A proline in a glycine-rich loop marks the site on this target, an L,D-TPase catalytic domain-containing protein. A leucine and a phenylalanine add to the nonpolar surface around it, and helices supply charged side chains. The binder is a nanobody. Every structure here is modelled, and every verdict rests on a computed assessment of the interface, not on a binding measurement.

Target sequence: MGSGATPRGVHVVRARFGAGLPPGAVLLGRKFSGEVFDAELGARFPERDWVLSRILWLGGMEPGRNLGGDVDSFRRFIYIHGTPDYEPMGTPASHGCIRMRNDAVIRLFDQVSVGTRVTITD

Starting nanobody: EVQLVESGGGLVQPGGSLTLSCAASGFTISGKFMAWYRQAPGKKRELVAGVGNEENIGYMDSVKGRFTISRDNAKNSVYLQMNSLRAEDTAVYYCAARLDRYYPKEYWGQGTLVTVSS

In silico complex, binder last:
Amino acid sequence: MGSGATPRGVHVVRARFGAGLPPGAVLLGRKFSGEVFDAELGARFPERDWVLSRILWLGGMEPGRNLGGDVDSFRRFIYIHGTPDYEPMGTPASHGCIRMRNDAVIRLFDQVSVGTRVTITD
Amino acid sequence: EVQLVESGGGLVQPGGSLTLSCAASGFTISGKFMAWYRQAPGKKRELVAGVGNEENIGYMDSVKGRFTISRDNAKNSVYLQMNSLRAEDTAVYYCAARLDRYYPKEYWGQGTLVTVSS
Repeated sequence: MGSGATPRGVHVVRARFGAGLPPGAVLLGRKFSGEVFDAELGARFPERDWVLSRILWLGGMEPGRNLGGDVDSFRRFIYIHGTPDYEPMGTPASHGCIRMRNDAVIRLFDQVSVGTRVTITD
Repeated sequence: EVQLVESGGGLVQPGGSLTLSCAASGFTISGKFMAWYRQAPGKKRELVAGVGNEENIGYMDSVKGRFTISRDNAKNSVYLQMNSLRAEDTAVYYCAARLDRYYPKEYWGQGTLVTVSS
């Protein structure tokens, strides 16, 4: 919980960002930065945590597990978002976010709405 | 056939203004990422401005506050308003579109030359 791990349990999509942007569009502060990710940009900032394409901002639905206090997924800014294609899938994202391939997160974004339930399991 | 036709380029003095237009045919721009790129001689083509939807608009740093991208879905057209032009804005400007939201293929116009000179 306070370790920065991805929170488990039932969540809901509370907000969506990045509609209409191309795959790899760089999001900064949940807004299009005017950049589209490529290898040159990645090499210039090798330590940067890239948020690409879309953001699905999650809220918890289980008090004491992922809702409320210091375990609250929404207050922790737990996102599902795109990441550079060279990033390993299945490694922990910084601060507990869920990383997806850019094409996958765009497809997911198109299939869900605010209020869609998302269950995070091991 | 997908076509993008730019117009409005020309010679303009520093500090001046110019409006570029891009008329699209063969597809509907609504829901598509539309962008302006530019390429100066000897330089890489660079993204100047892009618009996804009305709330997802981005600009390269050097043009923020001077350039405005807009779209008119009814006219199937995209515009770039360029104000406070500088010599370094001299380039061929290209309209670009991404029709498939998952596949990163871009379609390009032939370009329109903007020259900023005294």

Numbering runs sequentially along each chain, not by an antibody scheme. At the start, Phe33 in the nanobody's CDR1 rests against target Leu21, Pro22 and Phe32, while CDR2 follows the loop around target Ala19. Arg101 and Tyr102 of CDR3 meet the helix bearing target Asp110, and framework Lys44 pairs with target Glu40. Each variant is compared with its parent, the best design up to that point.

## Aspartate at 53

Aspartate in place of Asn53 in CDR2 leaves predicted affinity about level. The asparagine touches target Ala19; the similarly shaped aspartate also reaches Gly20 and forms a backbone-to-backbone hydrogen bond with Ala19. These additions bring no evident benefit, and the parent stays.

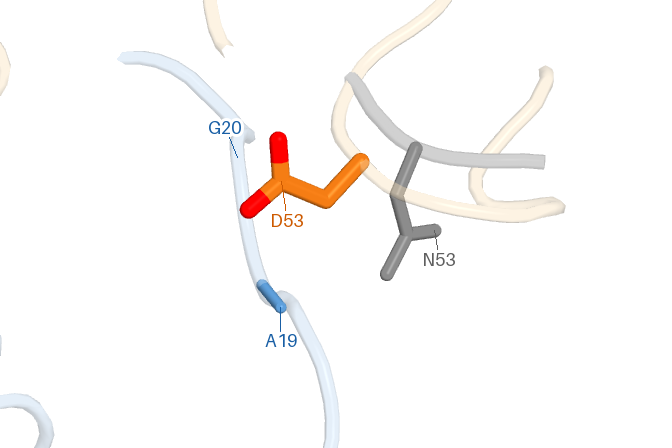
Aspartate (orange) in place of Asn53 (gray), with target Ala19 and Gly20 in blue. These views use one predicted model apiece and draw its polar contacts as dashes; the text counts only contacts that most of the models share.

## Asparagine at 58

With asparagine in place of Gly58, the nanobody is predicted to bind far worse. This CDR2 glycine grazes target Phe32 and Gly34, whereas the variant has no reliable placement and is dropped. There may be too little room for a side chain.

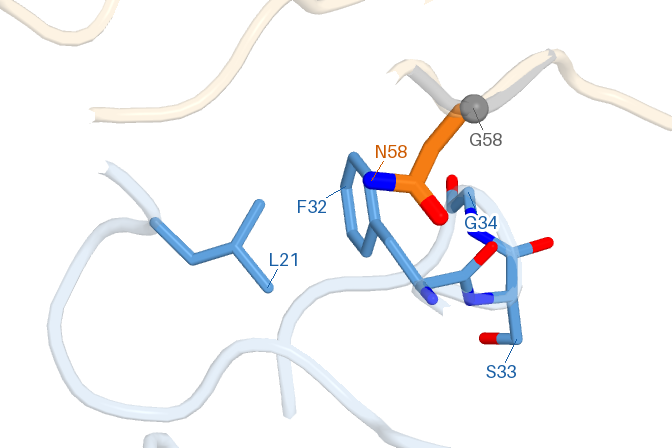
Asparagine in place of Gly58, overlaid on the parent's pose near target Leu21, Phe32, Ser33 and Gly34.

## Glutamine at 58

Glutamine in place of Gly58 underperforms badly in silico. The close approach to target Phe32 and Gly34 again gives way to an uncertain complex. A longer, more flexible link to the amide apparently offers no escape from crowding, so glycine remains.

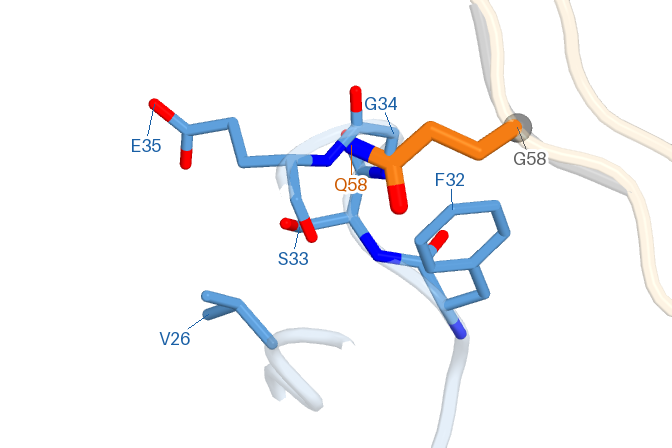
Glutamine in place of Gly58, overlaid on the parent's pose near target Phe32, Gly34 and Glu35.

## Tyrosine at 106

Tyrosine in place of Glu106 in CDR3 is predicted to bind better. The glutamate has no lasting partner, and the tyrosine only brushes target Pro22. With so light a contact, the gain may owe more to removing a charge beside nonpolar surface. This variant becomes the parent.

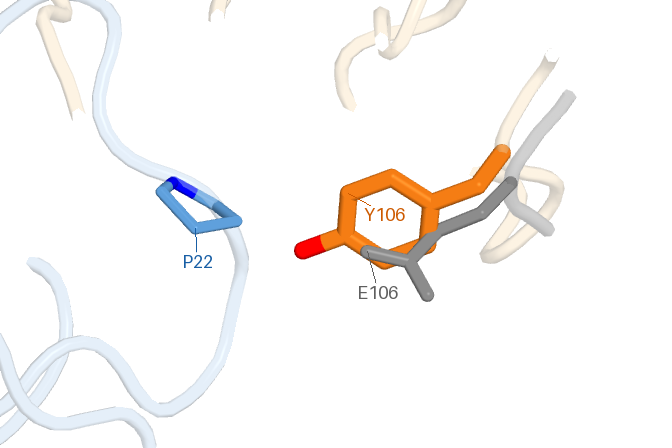
Tyrosine in place of Glu106, beside target Pro22.

## Asparagine at 98

With asparagine in place of Arg98 in CDR3, predicted affinity rises. Arginine lies across target Pro22 and Pro23, while asparagine touches only Pro22. Elsewhere, binder Leu47 gains contact with target Glu35, and binder Tyr103 meets and hydrogen-bonds to target Asp103. A compact, neutral side chain may let the surrounding surfaces settle together. The swap is carried forward.

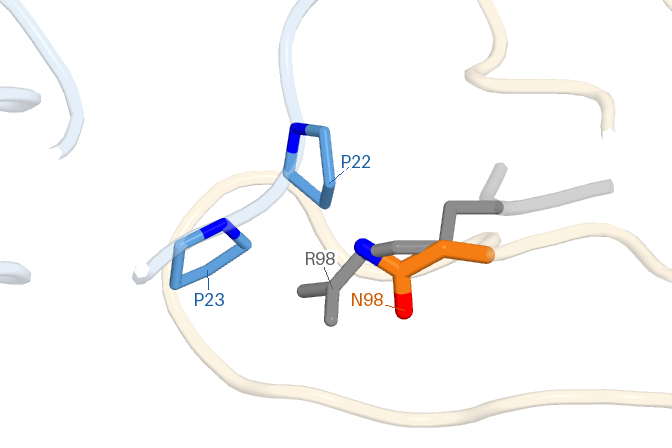
Asparagine in place of Arg98, with target Pro22 and Pro23.

## Arginine at 103

Arginine in place of Tyr103 is predicted to bind about as well as the parent. This CDR3 position trades its hydrogen bond to target Asp103 for a glancing contact with Pro23. The bond therefore seems to be worth little, as is common where water can substitute. Tyrosine is retained.

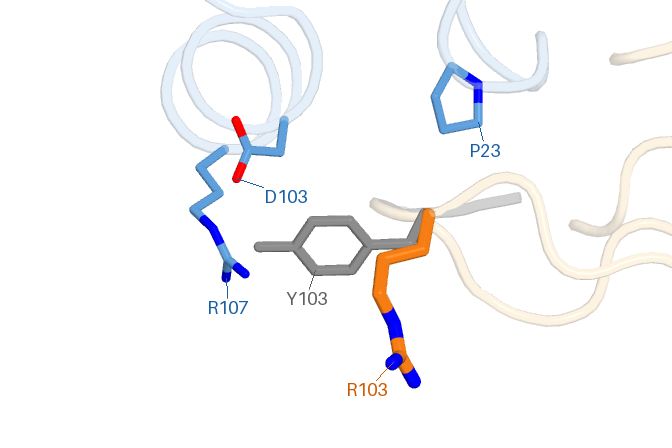
Arginine in place of Tyr103, with target Pro23, Asp103 and Arg107.

## Alanine at 52, aspartate at 53

Alanine in place of Gly52, together with aspartate in place of Asn53, roughly matches the parent in silico. The new methyl group firms up a faint contact with target Gly20 and Leu21, but residue 53 loosens against target Ala19, and binder Tyr103 leaves target Asp103. Gains and losses may cancel, and the pair is not adopted.

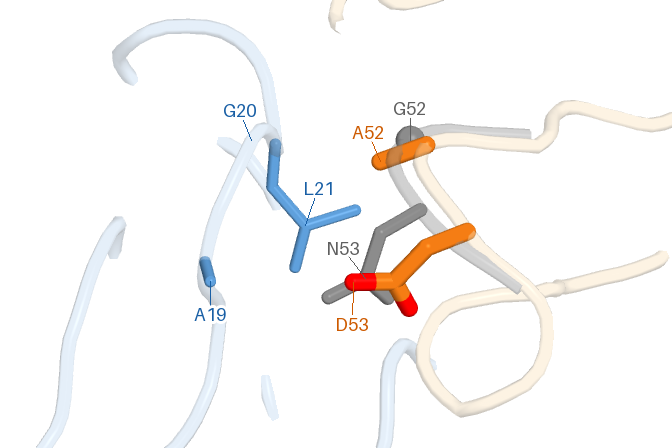
Alanine in place of Gly52 and aspartate in place of Asn53, with target Ala19, Gly20 and Leu21.

## Isoleucine at 98

The variant with isoleucine in place of Asn98 is predicted to bind more weakly. Both side chains touch target Pro22, but the contacts of binder Leu47 and Tyr103 that arrived with asparagine disappear. Although a nonpolar group should suit proline, branching near the backbone may disturb how CDR3 sits. Asparagine stays.

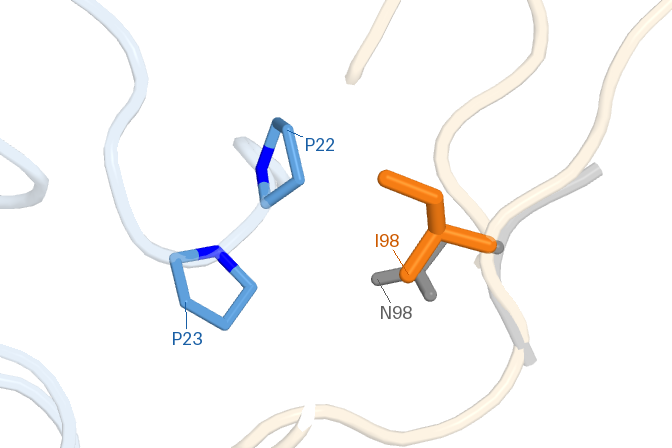
Isoleucine in place of Asn98, with target Pro22 and Pro23.

## Serine at 58, asparagine at 102

With serine in place of Gly58 and asparagine in place of Tyr102, predicted affinity falls steeply. In the parent, the glycine skims target Phe32 and Gly34, and the tyrosine lies along target Asp103, Ile106 and Arg107 while hydrogen-bonding to Asp110. The variant cannot be placed with confidence and is set aside. Crowding at 58 could suffice to explain this, so the cost of losing the tyrosine is unknown.

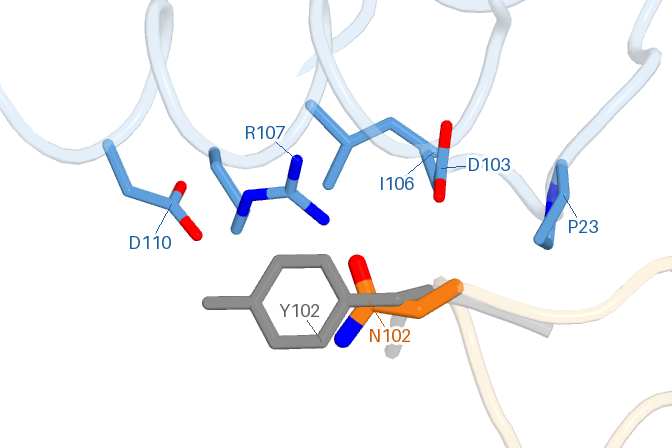
Asparagine in place of Tyr102, with target Asp103, Ile106, Arg107 and Asp110.

## Glutamate at 106

Glutamate in place of Tyr106, a reversal of the earlier swap, is predicted to bind worse. The tyrosine lightly touches target Pro22 and Val36; the glutamate forms a salt bridge with target Lys31, but with the nanobody docked differently. A new ion pair need not repay the loss of the original arrangement. The parent keeps tyrosine.

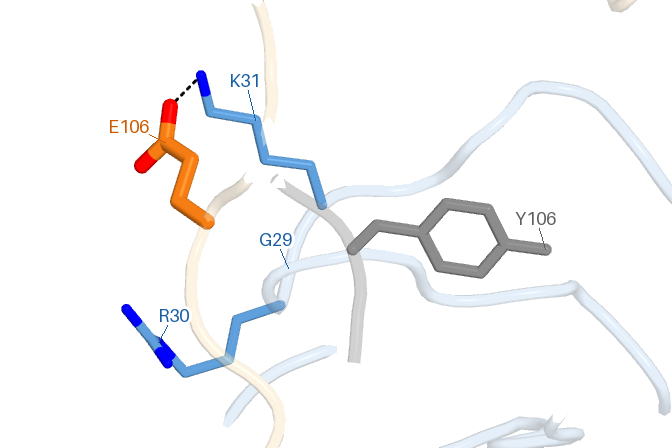
Glutamate in place of Tyr106, with the parent overlaid on the new pose near target Gly29, Arg30 and Lys31.

## Leucine at 33

Leucine in place of Phe33 is predicted to bind far more weakly. The CDR1 ring spans target Leu21, Pro22 and Phe32, and without it no dependable complex emerges. Leucine is also hydrophobic but lacks the broad, flat face that probably suits the proline and phenylalanine rings. The swap is discarded.

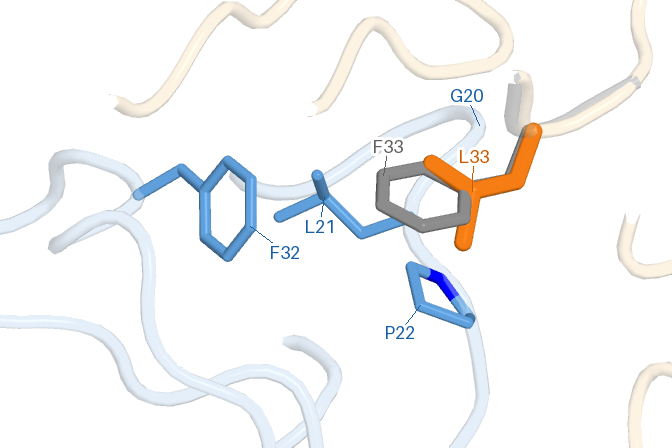
Leucine in place of Phe33, overlaid on the parent's pose near target Leu21, Pro22 and Phe32.

## Leucine at 101

With leucine in place of Arg101, predicted affinity hardly moves. The CDR3 arginine's salt bridge to target Asp110 gives way to a contact with target Gly20, and binder Tyr103 loses target Asp103. The new packing may compensate, or the bridge may barely repay the cost of shedding water. The parent is unchanged.

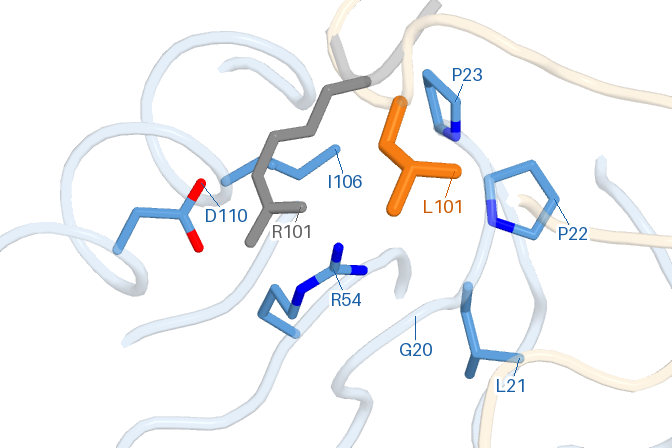
Leucine in place of Arg101, with target Gly20, Arg54, Ile106 and Asp110.

## Alanine at 52, asparagine at 100

Alanine in place of Gly52, combined with asparagine in place of Asp100, outperforms the parent in silico. Alanine fits against target Gly20 and Leu21, which glycine only skims, while CDR3 residue 100 gives up a marginal contact with target Pro23. Binder Asn53 gains a hydrogen bond to the backbone of target Ala19. Binder Arg101 shifts its packing from target Asp110 to Ile106, keeping the salt bridge but nearing the like charge of target Arg54, and binder Tyr103 releases target Asp103.

A snugger CDR2 and a neutral residue at 100 may both help, but neither swap is tested alone. Both pass into the new parent.

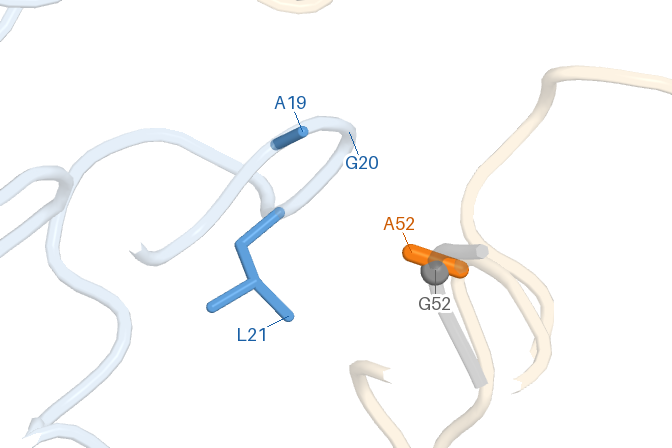
Alanine in place of Gly52, with target Ala19, Gly20 and Leu21.

## Leucine at 106

Leucine in place of Tyr106 makes little difference to predicted binding. The tyrosine now rests on target Pro22, whereas leucine finds no persistent partner. This supports the idea that avoiding glutamate matters more here than the ring's contact. Tyrosine stays.

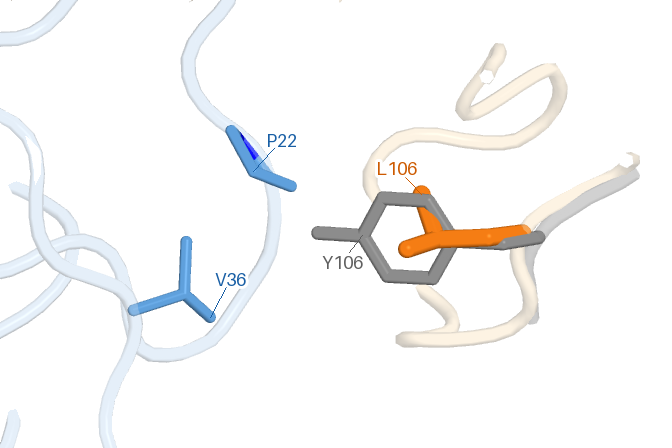
Leucine in place of Tyr106, with target Pro22 and Val36.

## Isoleucine at 33

With isoleucine in place of Phe33, the variant underperforms by a wide margin in silico. The ring's contacts with target Leu21, Pro22 and Phe32 give way to an unresolved binding mode. A second aliphatic residue thus suggests that shape matters beyond hydrophobicity, and phenylalanine is kept.

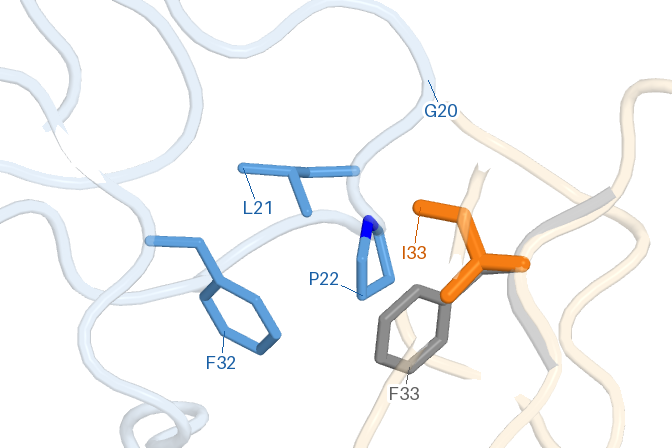
Isoleucine in place of Phe33, overlaid on the parent's pose near target Leu21, Pro22 and Phe32.

## Valine at 33, tryptophan at 101

A variant with valine in place of Phe33 and tryptophan in place of Arg101 is predicted to bind much worse. Valine keeps target Pro22 and Phe32 but exchanges Leu21 for Val36, while residue 101 leaves target Ile106 and Asp110 for Pro22 and Pro23. The nanobody shifts: its Tyr37 hydrogen-bonds to target Glu35, its Ala52 trades target Gly20 for Phe32, and its Lys44 loses the salt bridge to target Glu40. The missing phenyl ring is a likely cause, though tryptophan may contribute. Neither swap is kept.

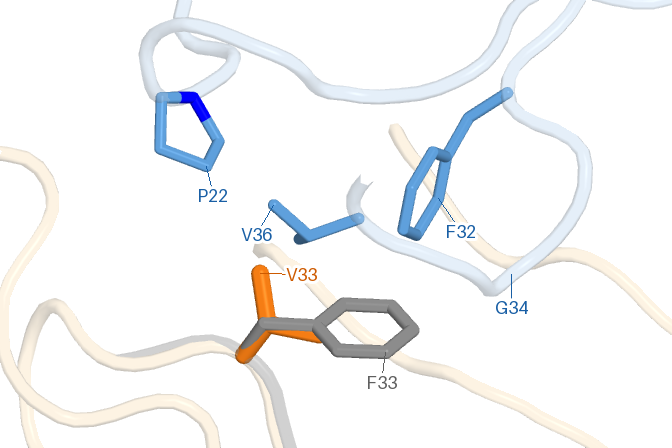
Valine in place of Phe33, with the parent overlaid on the new pose near target Pro22, Phe32, Gly34 and Val36.

## Lysine at 98

With lysine in place of Asn98, predicted affinity falls. Like the original arginine, lysine extends past target Pro22 to Pro23, and binder Tyr106 loses its contact with Pro22. A long cation seems poorly suited to prolines, which offer no countercharge. The parent stands.

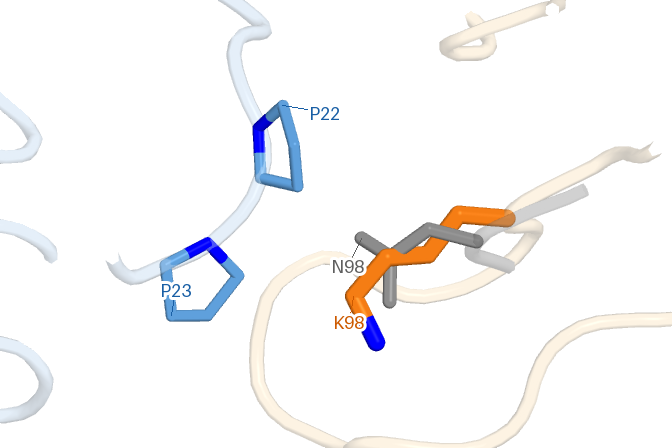
Lysine in place of Asn98, with target Pro22 and Pro23.

## What the target favors

The best design carries Ala52, Asn98, Asn100 and Tyr106, and is predicted to bind far more tightly than the start, with a confidently modelled interface.

Final nanobody: EVQLVESGGGLVQPGGSLTLSCAASGFTISGKFMAWYRQAPGKKRELVAGVANEENIGYMDSVKGRFTISRDNAKNSVYLQMNSLRAEDTAVYYCAANLNRYYPKYYWGQGTLVTVSS

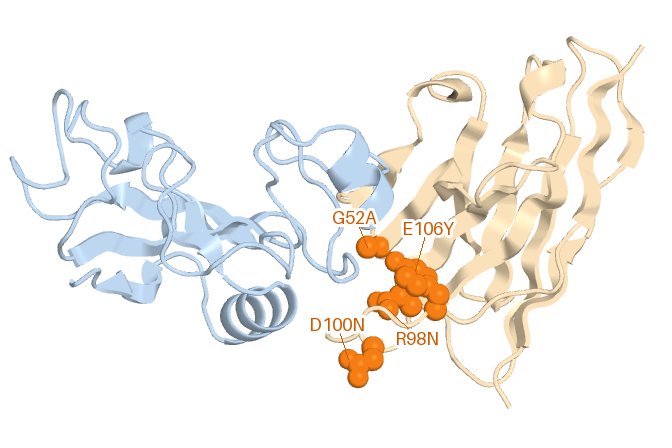
The final complex, with the target pale blue, the nanobody pale orange and side chains that differ from the start as orange spheres.

The predictions most strongly favor phenylalanine at binder position 33, against target Leu21, Pro22 and Phe32, and glycine at 58. At 98, beside target Pro22, they prefer small, neutral asparagine to arginine, lysine or isoleucine. Binder Ala52 and Asn100 are favored as a pair, and position 106 accepts tyrosine or leucine.

Around this core, binder Asn53 and Asn56 hydrogen-bond to the backbone of target Ala19, binder Arg101 and Tyr102 engage the helix at target Asp110, and binder Lys44 pairs with target Glu40. Not every such contact appears necessary, since aspartate at 53, leucine at 101 and arginine at 103 are each tolerated. The predictions chiefly disfavor aliphatic replacements at 33, added bulk at 58, long cations or isoleucine at 98, and glutamate at 106.